# Editing an antibody against a bacterial DUF2958 domain-containing protein

Target sequence: MSRLLTEELSRSLPKLRAQERSEDPIVHAIFFFPLSDWKWFVTEGERNGNDVTFFGYVEGFEAELGHFTLSELGGVDIDGFKIERVEDFEPAPLQHCLELHSGRSRTSG

Starting antibody Fv, numbered sequentially along each chain: VH: EVQLVESGGGLVQPGGSLRLSCAASGFTFSDYNFHWVRQAPGKGLEWVAATFPKYDITTYADSVKGRFTISADTSKNTAYLQMNSLRAEDTAVYYCARGDLSSIFLFDYWGQGTLVTVSS VL: DIQMTQSPSSLSASVGDRVTITCRASQSVFNYLAWYQQKPGKAPKLLIYSADRLESGVPSRFSGSRSGTDFTLTISSLQPEDFATYYCQQFYNGATFGQGTKVEIK

Predicted complex (target, then binder):
């Protein structure tokens, strides 16, 4: 059981490329790091060996679509602070999620 | 211009105390996290402590836990490092560095440093 | 705890040379690695973040790359102003620096 990838999310999350042609894909989960403005708006995912590869919109050093893995996010532990999942999240289009949850402070290049 | 100006360094005896200040200007203080990174003479860099004013959180390296306290006063745009029970191995140049909210341990600006010498 | 090991500890090179410096993490830090330049008597300056992204204002002769837990800083054509000590730093879990690589100009 992963705190980031619940059984519910695992069943509902579209496979990689399932929303490839959409200009406003559905977000199925939002991950965030409580010490930062980093957010992961997860649109797709599938197992890749012993890991899970996600795709979505990442508000990190820059705001862009990209791939990231469960192991990468799940391994963050800074003095007990970890990457977390927004609870009770209802799937919604990416643009709607950005209006409600986006908090970018670092400029994109 | 972004500026970070450290002050408060000096010579102190083992077991003594010092308080360092890091005055910030040229940017919005609350958009950033503040760090102390030290460098012993002729040695490399060692992260010491961080304050996250937006979240009211502080973190410390194991080598200084219980002895050092980092804080911030947003009204003065200043971060502080209170150093107690100083030891010879704390001798170093202490740099103030900032990280923004999207790169919290990535230090895009550093001050000039202030020298702390712990010697009898 | 994540340890960062740099090599070499020092090197000498001529203006125009291609210089490479390596940094090895004791465990995966993914792409959360930075390179800093420090000139004598000065504070470090950020050069590269996310393993291969240049910080604003950094000359294009600097580049970074990653292969697993091994990271490389490359200076494609060394200039006189590149005389400095270079540090890698992981920022995946906190901040840990390599021990530094001193680059001396012949």
């Amino acid at each position: 059981m992963s705190r980031l990838l619940t059984e519910e999310l695992s069943r509902s999350l579209p496979k990689l490329r399932a929303q490839e042609r959409s200009e406003d894909p559905i977000v199925h989960a939002i991950f965030f790091f409580p010490l930062s403005d980093w957010k992961w708006f997860v649109t797709e995912g599938e197992r890749n060996g012993n890991d899970v590869t996600f795709f979505g919109y990442v508000e990190g050093f820059e705001a862009e679509l990209g791939h990231f893995t469960l192991s990468e996010l799940g391994g963050v532990d800074i003095d007990g602070f970890k990457i977390e999942r927004v609870e009770d999240f209802e799937p919604a289009p990416l643009q709607h999620c950005l209006e409600l949850h986006s908090g970018r402070s670092r400029t994109s290049g | 211009e972004v500026q970070l100006v450290e002050s408060g360094g000096g010579l102190v005896q083992p077991g003594g105390s010092l308080r360092l200040s890091c005055a910030a200007s040229g940017f919005t203080f609350s958009d950033y996290n503040f760090h102390w990174v030290r460098q012993a003479p002729g040695k490399g860099l060692e992260w010491v402590a961080a304050t996250f004013p937006k979240y009211d959180i502080t973190t410390y390296a194991d080598s200084v836990k219980g002895r050092f306290t980092i804080s911030a006063d947003t009204s003065k745009n200043t971060a502080y490092l209170q150093m107690n029970s100083l030891r010879a191995e704390d001798t170093a140049v202490y740099y103030c560095a900032r990280g923004d909210l999207s790169s919290i341990f990535l230090f895009d600006y550093w001050g000039q440093g202030t020298l702390v010498t712990v010697s009898s | 705890d994540i340890q960062m090991t740099q090599s070499p500890s020092s090197l000498s090179a001529s203006v125009g040379d291609r210089v490479t410096i390596t940094c090895r993490a004791s465990q995966s830090v993914f792409n959360y690695l930075a390179w800093y330049q420090q000139k004598p008597g000065k504070a470090p300056k950020l050069l590269i973040y996310s393993a291969d992204r240049l910080e604003s204002g950094v000359p294009s002769r600097f580049s970074g790359s990653r292969s697993g837990t091994d990271f490389t800083l490359t200076i494609s054509s060394l200039q006189p102003e590149d005389f400095a000590t270079y540090y890698c730093q992981q920022f995946y879990n906190g901040a840990t620096f390599g021990q530094g690589t001193k680059v001396e100009i012949k």

All structures and binding changes here are computed predictions, not measurements.

## VH phenylalanine 52 to leucine, leucine 101 to phenylalanine, isoleucine 104 to valine; VL phenylalanine 91 to proline

Are these edits bad news for binding?

Yes, predicted binding suffers, so the starting design remains the template. In CDR-H3, the shorter VH Val104 no longer reaches target Phe33 and Leu35, while VH Phe101 keeps its backbone hydrogen bond to target Asp37 but stops packing there. The other edits preserve their contacts, so thinner CDR-H3 packing may be responsible.

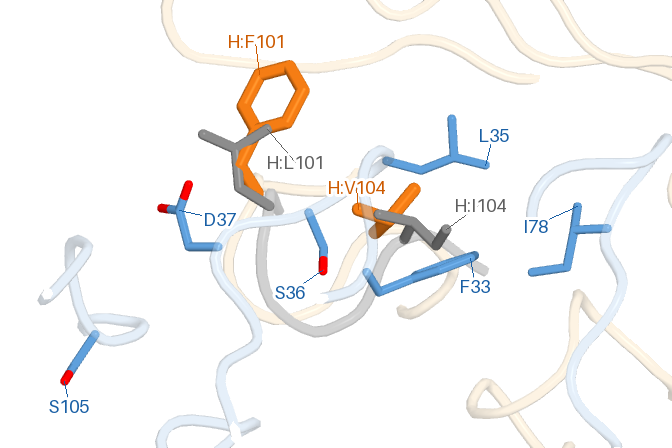
VH leucine 101 to phenylalanine and isoleucine 104 to valine near target Phe33, Leu35 and Asp37, with old side chains gray, new ones orange and target residues blue. Each close-up shows one of several predicted models, with close polar atoms joined by dashes; the text follows the consensus of the predictions, so the two can differ.

## VL tyrosine 32 to histidine, tyrosine 92 to valine

What's the binding outcome of this pair?

A large predicted reduction, with no reliable pose. In the template, both tyrosines pack against and hydrogen-bond to target Glu72, VL Tyr92 through the target's backbone. Shorter replacements probably cannot maintain that grip.

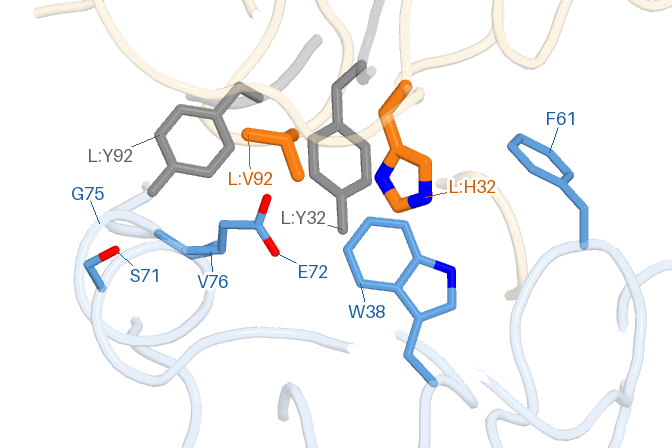
VL tyrosine 32 to histidine and tyrosine 92 to valine near target Glu72, Gly75 and Val76.

## VH phenylalanine 52 to glycine, isoleucine 104 to glutamine; VL phenylalanine 91 to tryptophan, asparagine 93 to aspartate

Is this variant stronger or weaker than the template?

Far weaker, by prediction, and the model cannot place it confidently. The VH edits remove hydrophobic side chains covering target Leu35, and VL Asp93 could bring negative charge near target Asp77. Either might hurt, but their effects cannot be separated.

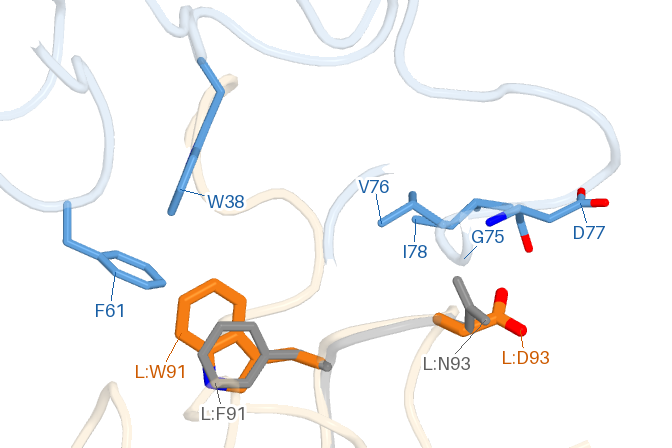
VL phenylalanine 91 to tryptophan and asparagine 93 to aspartate, overlaid on the template's pose near target Phe61 and Asp77.

## VH tyrosine 55 to arginine; VL phenylalanine 30 to tyrosine

Does this pair spell trouble for binding?

No, good news: predicted binding rises, and this variant becomes the template. In CDR-H2, VH Arg55 retains the tyrosine's contacts with target Leu35 and Ser36, adds a hydrogen bond to the Pro34 backbone, and takes over the Asp37 salt bridge from VH Lys54. VL Tyr30 adds hydrogen bonds to target Ser71 and the Glu72 backbone. Either edit could contribute.

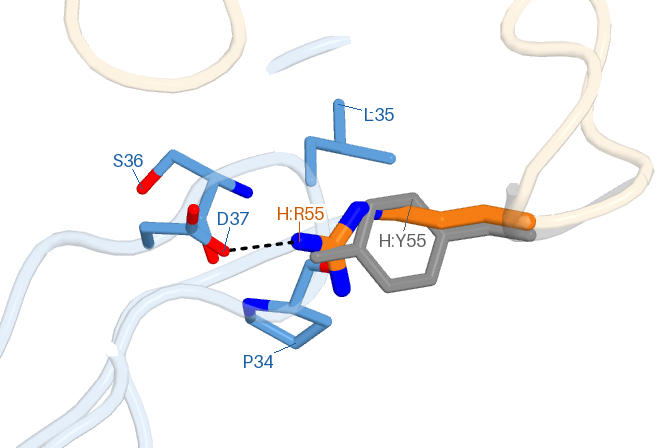
VH tyrosine 55 to arginine beside target Pro34, Leu35, Ser36 and Asp37.

## VH serine 102 to glycine; VL tyrosine 30 to glutamate

What happens to binding here?

A large reduction is predicted. VL Glu30 loses the tyrosine's hydrogen bonds and sits close to target Glu72, where like charges probably repel. VH Gly102 shifts its backbone hydrogen bond from target Trp38 to Ser36. The template stays.

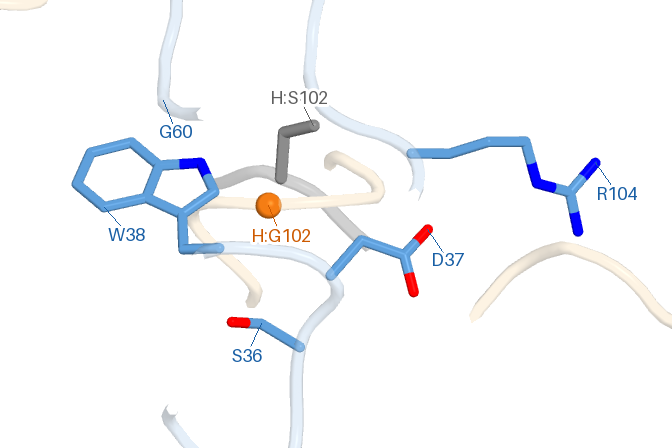
VH serine 102 to glycine near target Ser36 and Trp38.

## VL tyrosine 92 to tryptophan, asparagine 93 to leucine

Does this variant bind more strongly or more weakly?

Much more weakly, the model predicts. The pose shifts, and both new CDR-L3 residues settle against target Trp38. Their predecessors' hydrogen bonds to the target backbone at Glu72, Gly75 and Asp77 disappear, suggesting that hydrophobic bulk cannot replace these polar anchors.

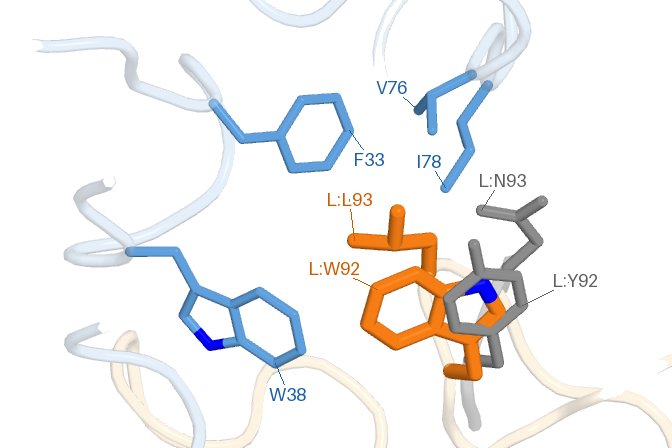
VL tyrosine 92 to tryptophan and asparagine 93 to leucine near target Phe33, Trp38 and Val76, with the old binder overlaid on the new pose.

## VH serine 102 to glycine; VL tyrosine 30 to phenylalanine

Is this combination bad news?

No, the prediction is neutral, and the template stays. VH Gly102 keeps the backbone hydrogen bond to target Trp38, and VL Phe30 still packs against target Glu72, so the tyrosine's hydrogen bonds look dispensable. This variant differs from the glutamate one only at VL 30, which pins that earlier drop on the glutamate.

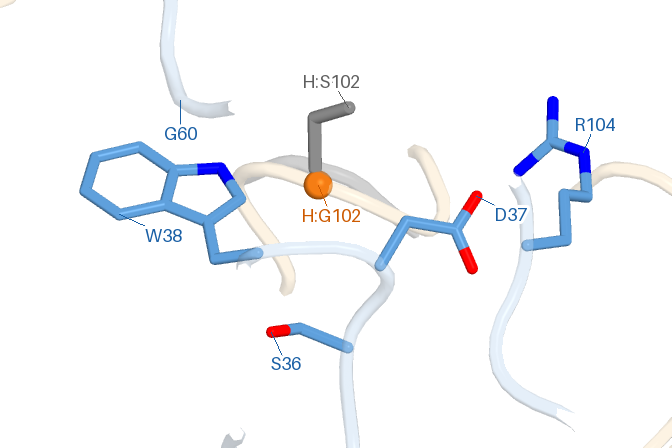
VH serine 102 to glycine beside target Asp37 and Trp38.

## VH phenylalanine 105 to isoleucine; VL phenylalanine 91 to alanine

What comes of removing these rings?

No meaningful shift in predicted binding, so neither edit is kept. VH Ile105 still packs against target Ile78, while VL Ala91 loses target Phe61. VH Ile104 trades target Leu35 and Ser36 for Ile78, a rearrangement that may compensate.

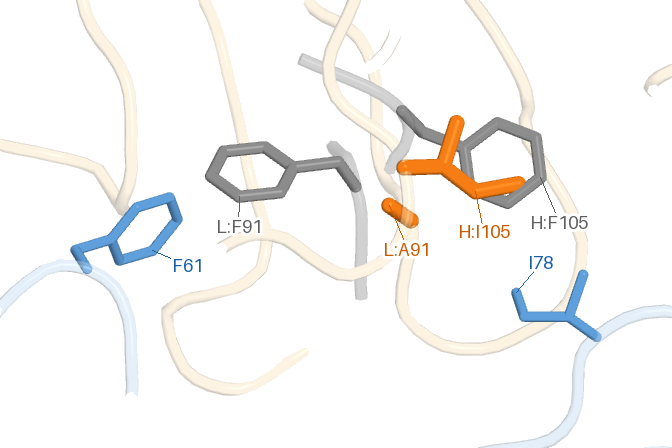
VH phenylalanine 105 to isoleucine and VL phenylalanine 91 to alanine near target Phe61 and Ile78.

## VH phenylalanine 52 to leucine, serine 102 to glycine; VL tyrosine 32 to lysine, arginine 53 to tyrosine

Is this variant stronger or weaker than the template?

Weaker, by prediction. VL Lys32 gains a salt bridge to target Glu72 but gives up packing against Trp38, and VH Gly102 loses its hydrogen bond to that tryptophan. VH Leu52 still meets target Leu35, while VL Tyr53 loses an already faint contact. The new charge pair apparently cannot offset the losses.

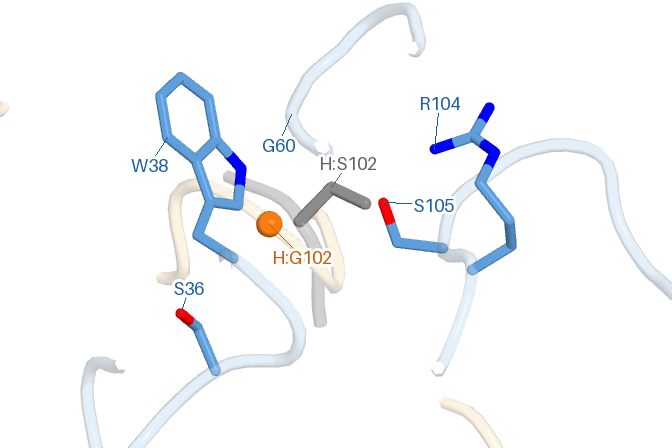
VH serine 102 to glycine near target Ser36, Trp38 and Arg104.

## VH phenylalanine 52 to glutamate, isoleucine 104 to leucine; VL tyrosine 49 to lysine, arginine 53 to asparagine

Do these edits hurt binding?

Yes, predicted binding suffers badly, and no dependable pose emerges. Charged side chains replace rings that packed against target Leu35 (VH 52) and Phe61 (framework position VL 49). Burying charge there would be costly, though no single edit can be blamed.

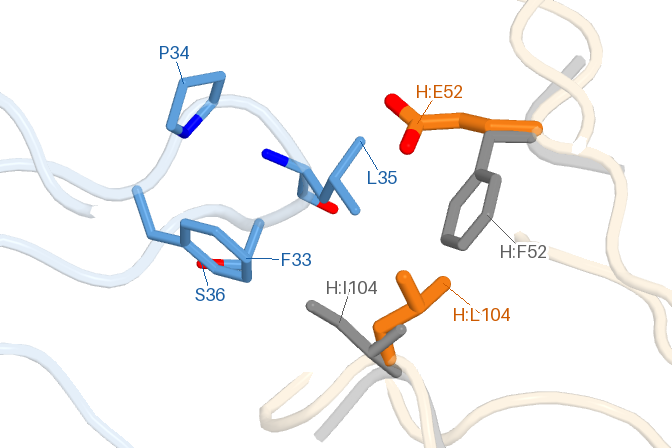
VH phenylalanine 52 to glutamate and isoleucine 104 to leucine, overlaid on the template's pose near target Phe33 and Leu35.

## VL tyrosine 30 to asparagine, tyrosine 32 to asparagine

What's the binding outcome of these CDR-L1 edits?

A steep predicted reduction. VL Asn30 only grazes target Glu72, and VL Asn32 loses both the hydrogen bond to it and the packing against target Trp38. Asparagine can form hydrogen bonds but seems too short here.

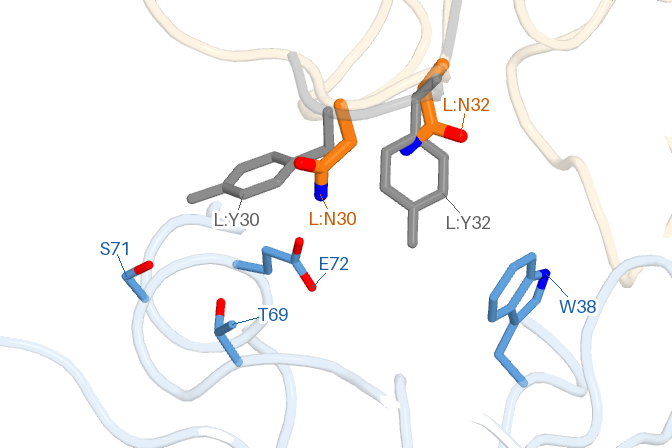
VL tyrosines 30 and 32 to asparagine near target Trp38, Ser71 and Glu72.

## VH isoleucine 57 to valine, serine 102 to tyrosine

Does this variant come out stronger or weaker?

Stronger, the model predicts, and it becomes the template. VH Tyr102 keeps the backbone hydrogen bond to target Trp38, packs against Asp37, Trp38, Glu59, Gly60 and Arg104, and hydrogen-bonds to that arginine. VH Val57 simply preserves contact with target Leu35 and Phe81, making the tyrosine the likelier contributor.

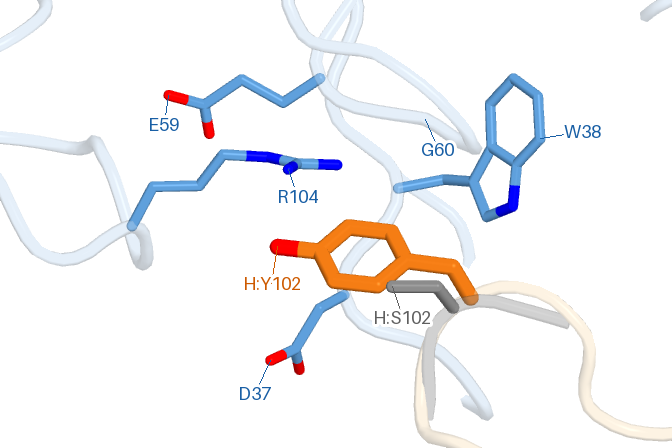
VH serine 102 to tyrosine among target Asp37, Trp38, Glu59, Gly60 and Arg104.

## VH arginine 55 to aspartate; VL tyrosine 30 to isoleucine

Is this pair bad news for binding?

Yes, predicted binding falls sharply. VH Asp55 still touches target Leu35 but loses the arginine's hydrogen bonds and its salt bridge to target Asp37, which it may now repel. VH Tyr102 also loses its bond to target Trp38. VL Ile30 still packs against target Glu72, so suspicion falls on the charge reversal.

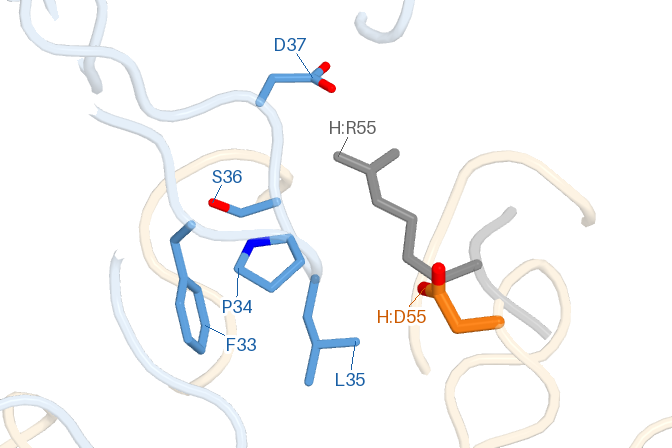
VH arginine 55 to aspartate near target Leu35, Ser36 and Asp37.

## VH arginine 55 to histidine, threonine 59 to glutamine, leucine 101 to isoleucine, isoleucine 104 to leucine

What do these edits do to binding?

They bring a large predicted reduction and leave the pose unresolved. Histidine, shorter and mostly neutral, is unlikely to reproduce the arginine's salt bridge to target Asp37. The other edits could disturb packing against target Asp79, Asp37 and Phe33, so the cause remains uncertain.

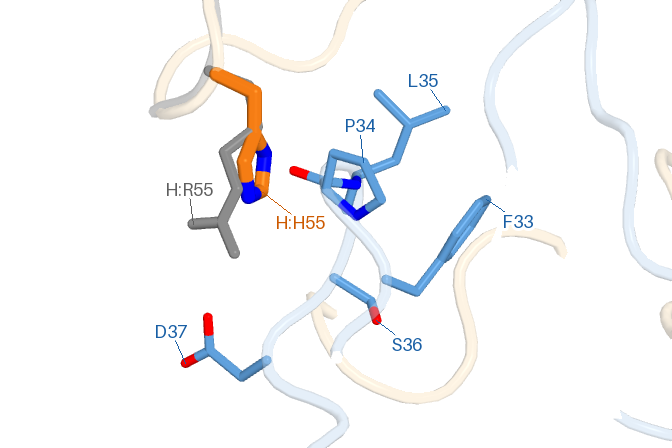
VH arginine 55 to histidine, overlaid on the template's pose near target Pro34, Ser36 and Asp37.

## VH glycine 99 to serine, leucine 101 to isoleucine, serine 103 to phenylalanine; VL tyrosine 30 to phenylalanine

Is this variant a stronger or weaker binder than the template?

Stronger, by prediction, and all its edits are kept. VH Phe103 packs against target Trp38 and Phe61, where serine reached only Phe61. VH Ile101 and VL Phe30 preserve their contacts, and VH Ser99 makes no steady one. Added aromatic packing is a plausible explanation, although no variant isolates it.

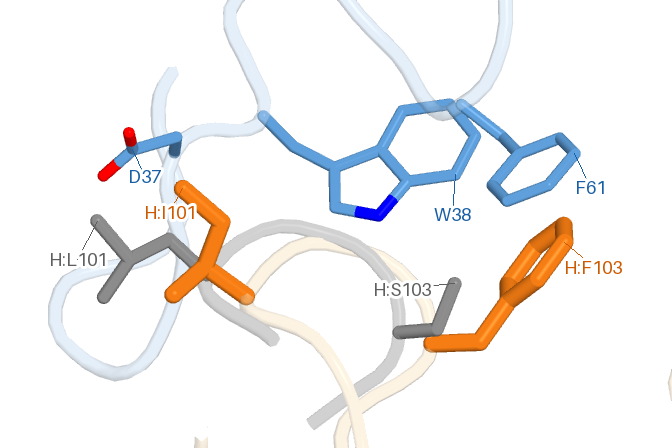
VH leucine 101 to isoleucine and serine 103 to phenylalanine near target Asp37, Trp38 and Phe61.

## What the target wants

This last variant is the best overall, with a confidently modelled interface and far better predicted binding than the start. It carries VH Arg55, Val57, Ser99, Ile101, Tyr102 and Phe103, while VL is back to its starting sequence.

Final design: VH: EVQLVESGGGLVQPGGSLRLSCAASGFTFSDYNFHWVRQAPGKGLEWVAATFPKRDVTTYADSVKGRFTISADTSKNTAYLQMNSLRAEDTAVYYCARSDIYFIFLFDYWGQGTLVTVSS VL: DIQMTQSPSSLSASVGDRVTITCRASQSVFNYLAWYQQKPGKAPKLLIYSADRLESGVPSRFSGSRSGTDFTLTISSLQPEDFATYYCQQFYNGATFGQGTKVEIK

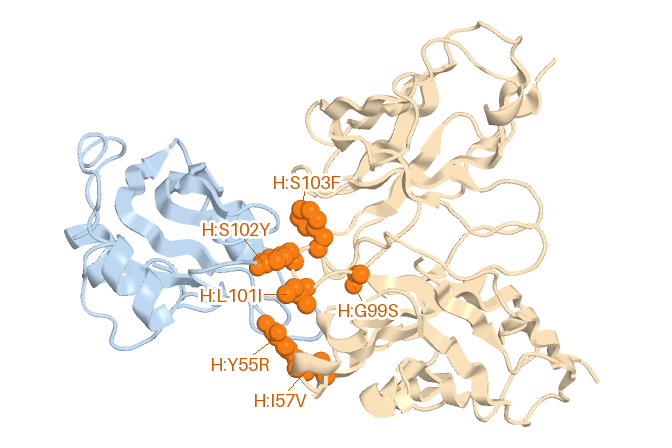
The final complex, with the target pale blue, the binder pale orange and side chains that differ from the start as orange spheres.

Along the target loop from Phe33 to Asp37, the predictions favor hydrophobic cover from VH Phe52, Val57 and Ile104, with arginine at VH 55 pairing with Asp37 and bonding to the backbone. Aromatic rings at VH 102 and 103 suit the surface around target Trp38 and Phe61. From target Glu72 to Asp77, they favor a ring at VL 30 and the hydrogen bonds of VL Tyr32, Tyr92 and Asn93. Smaller side chains appear tolerable at VH 105 and VL 91.

The predictions argue against acidic residues facing target Glu72 or Asp37, charges against its hydrophobic patches, and shortening the VL tyrosines that hold Glu72.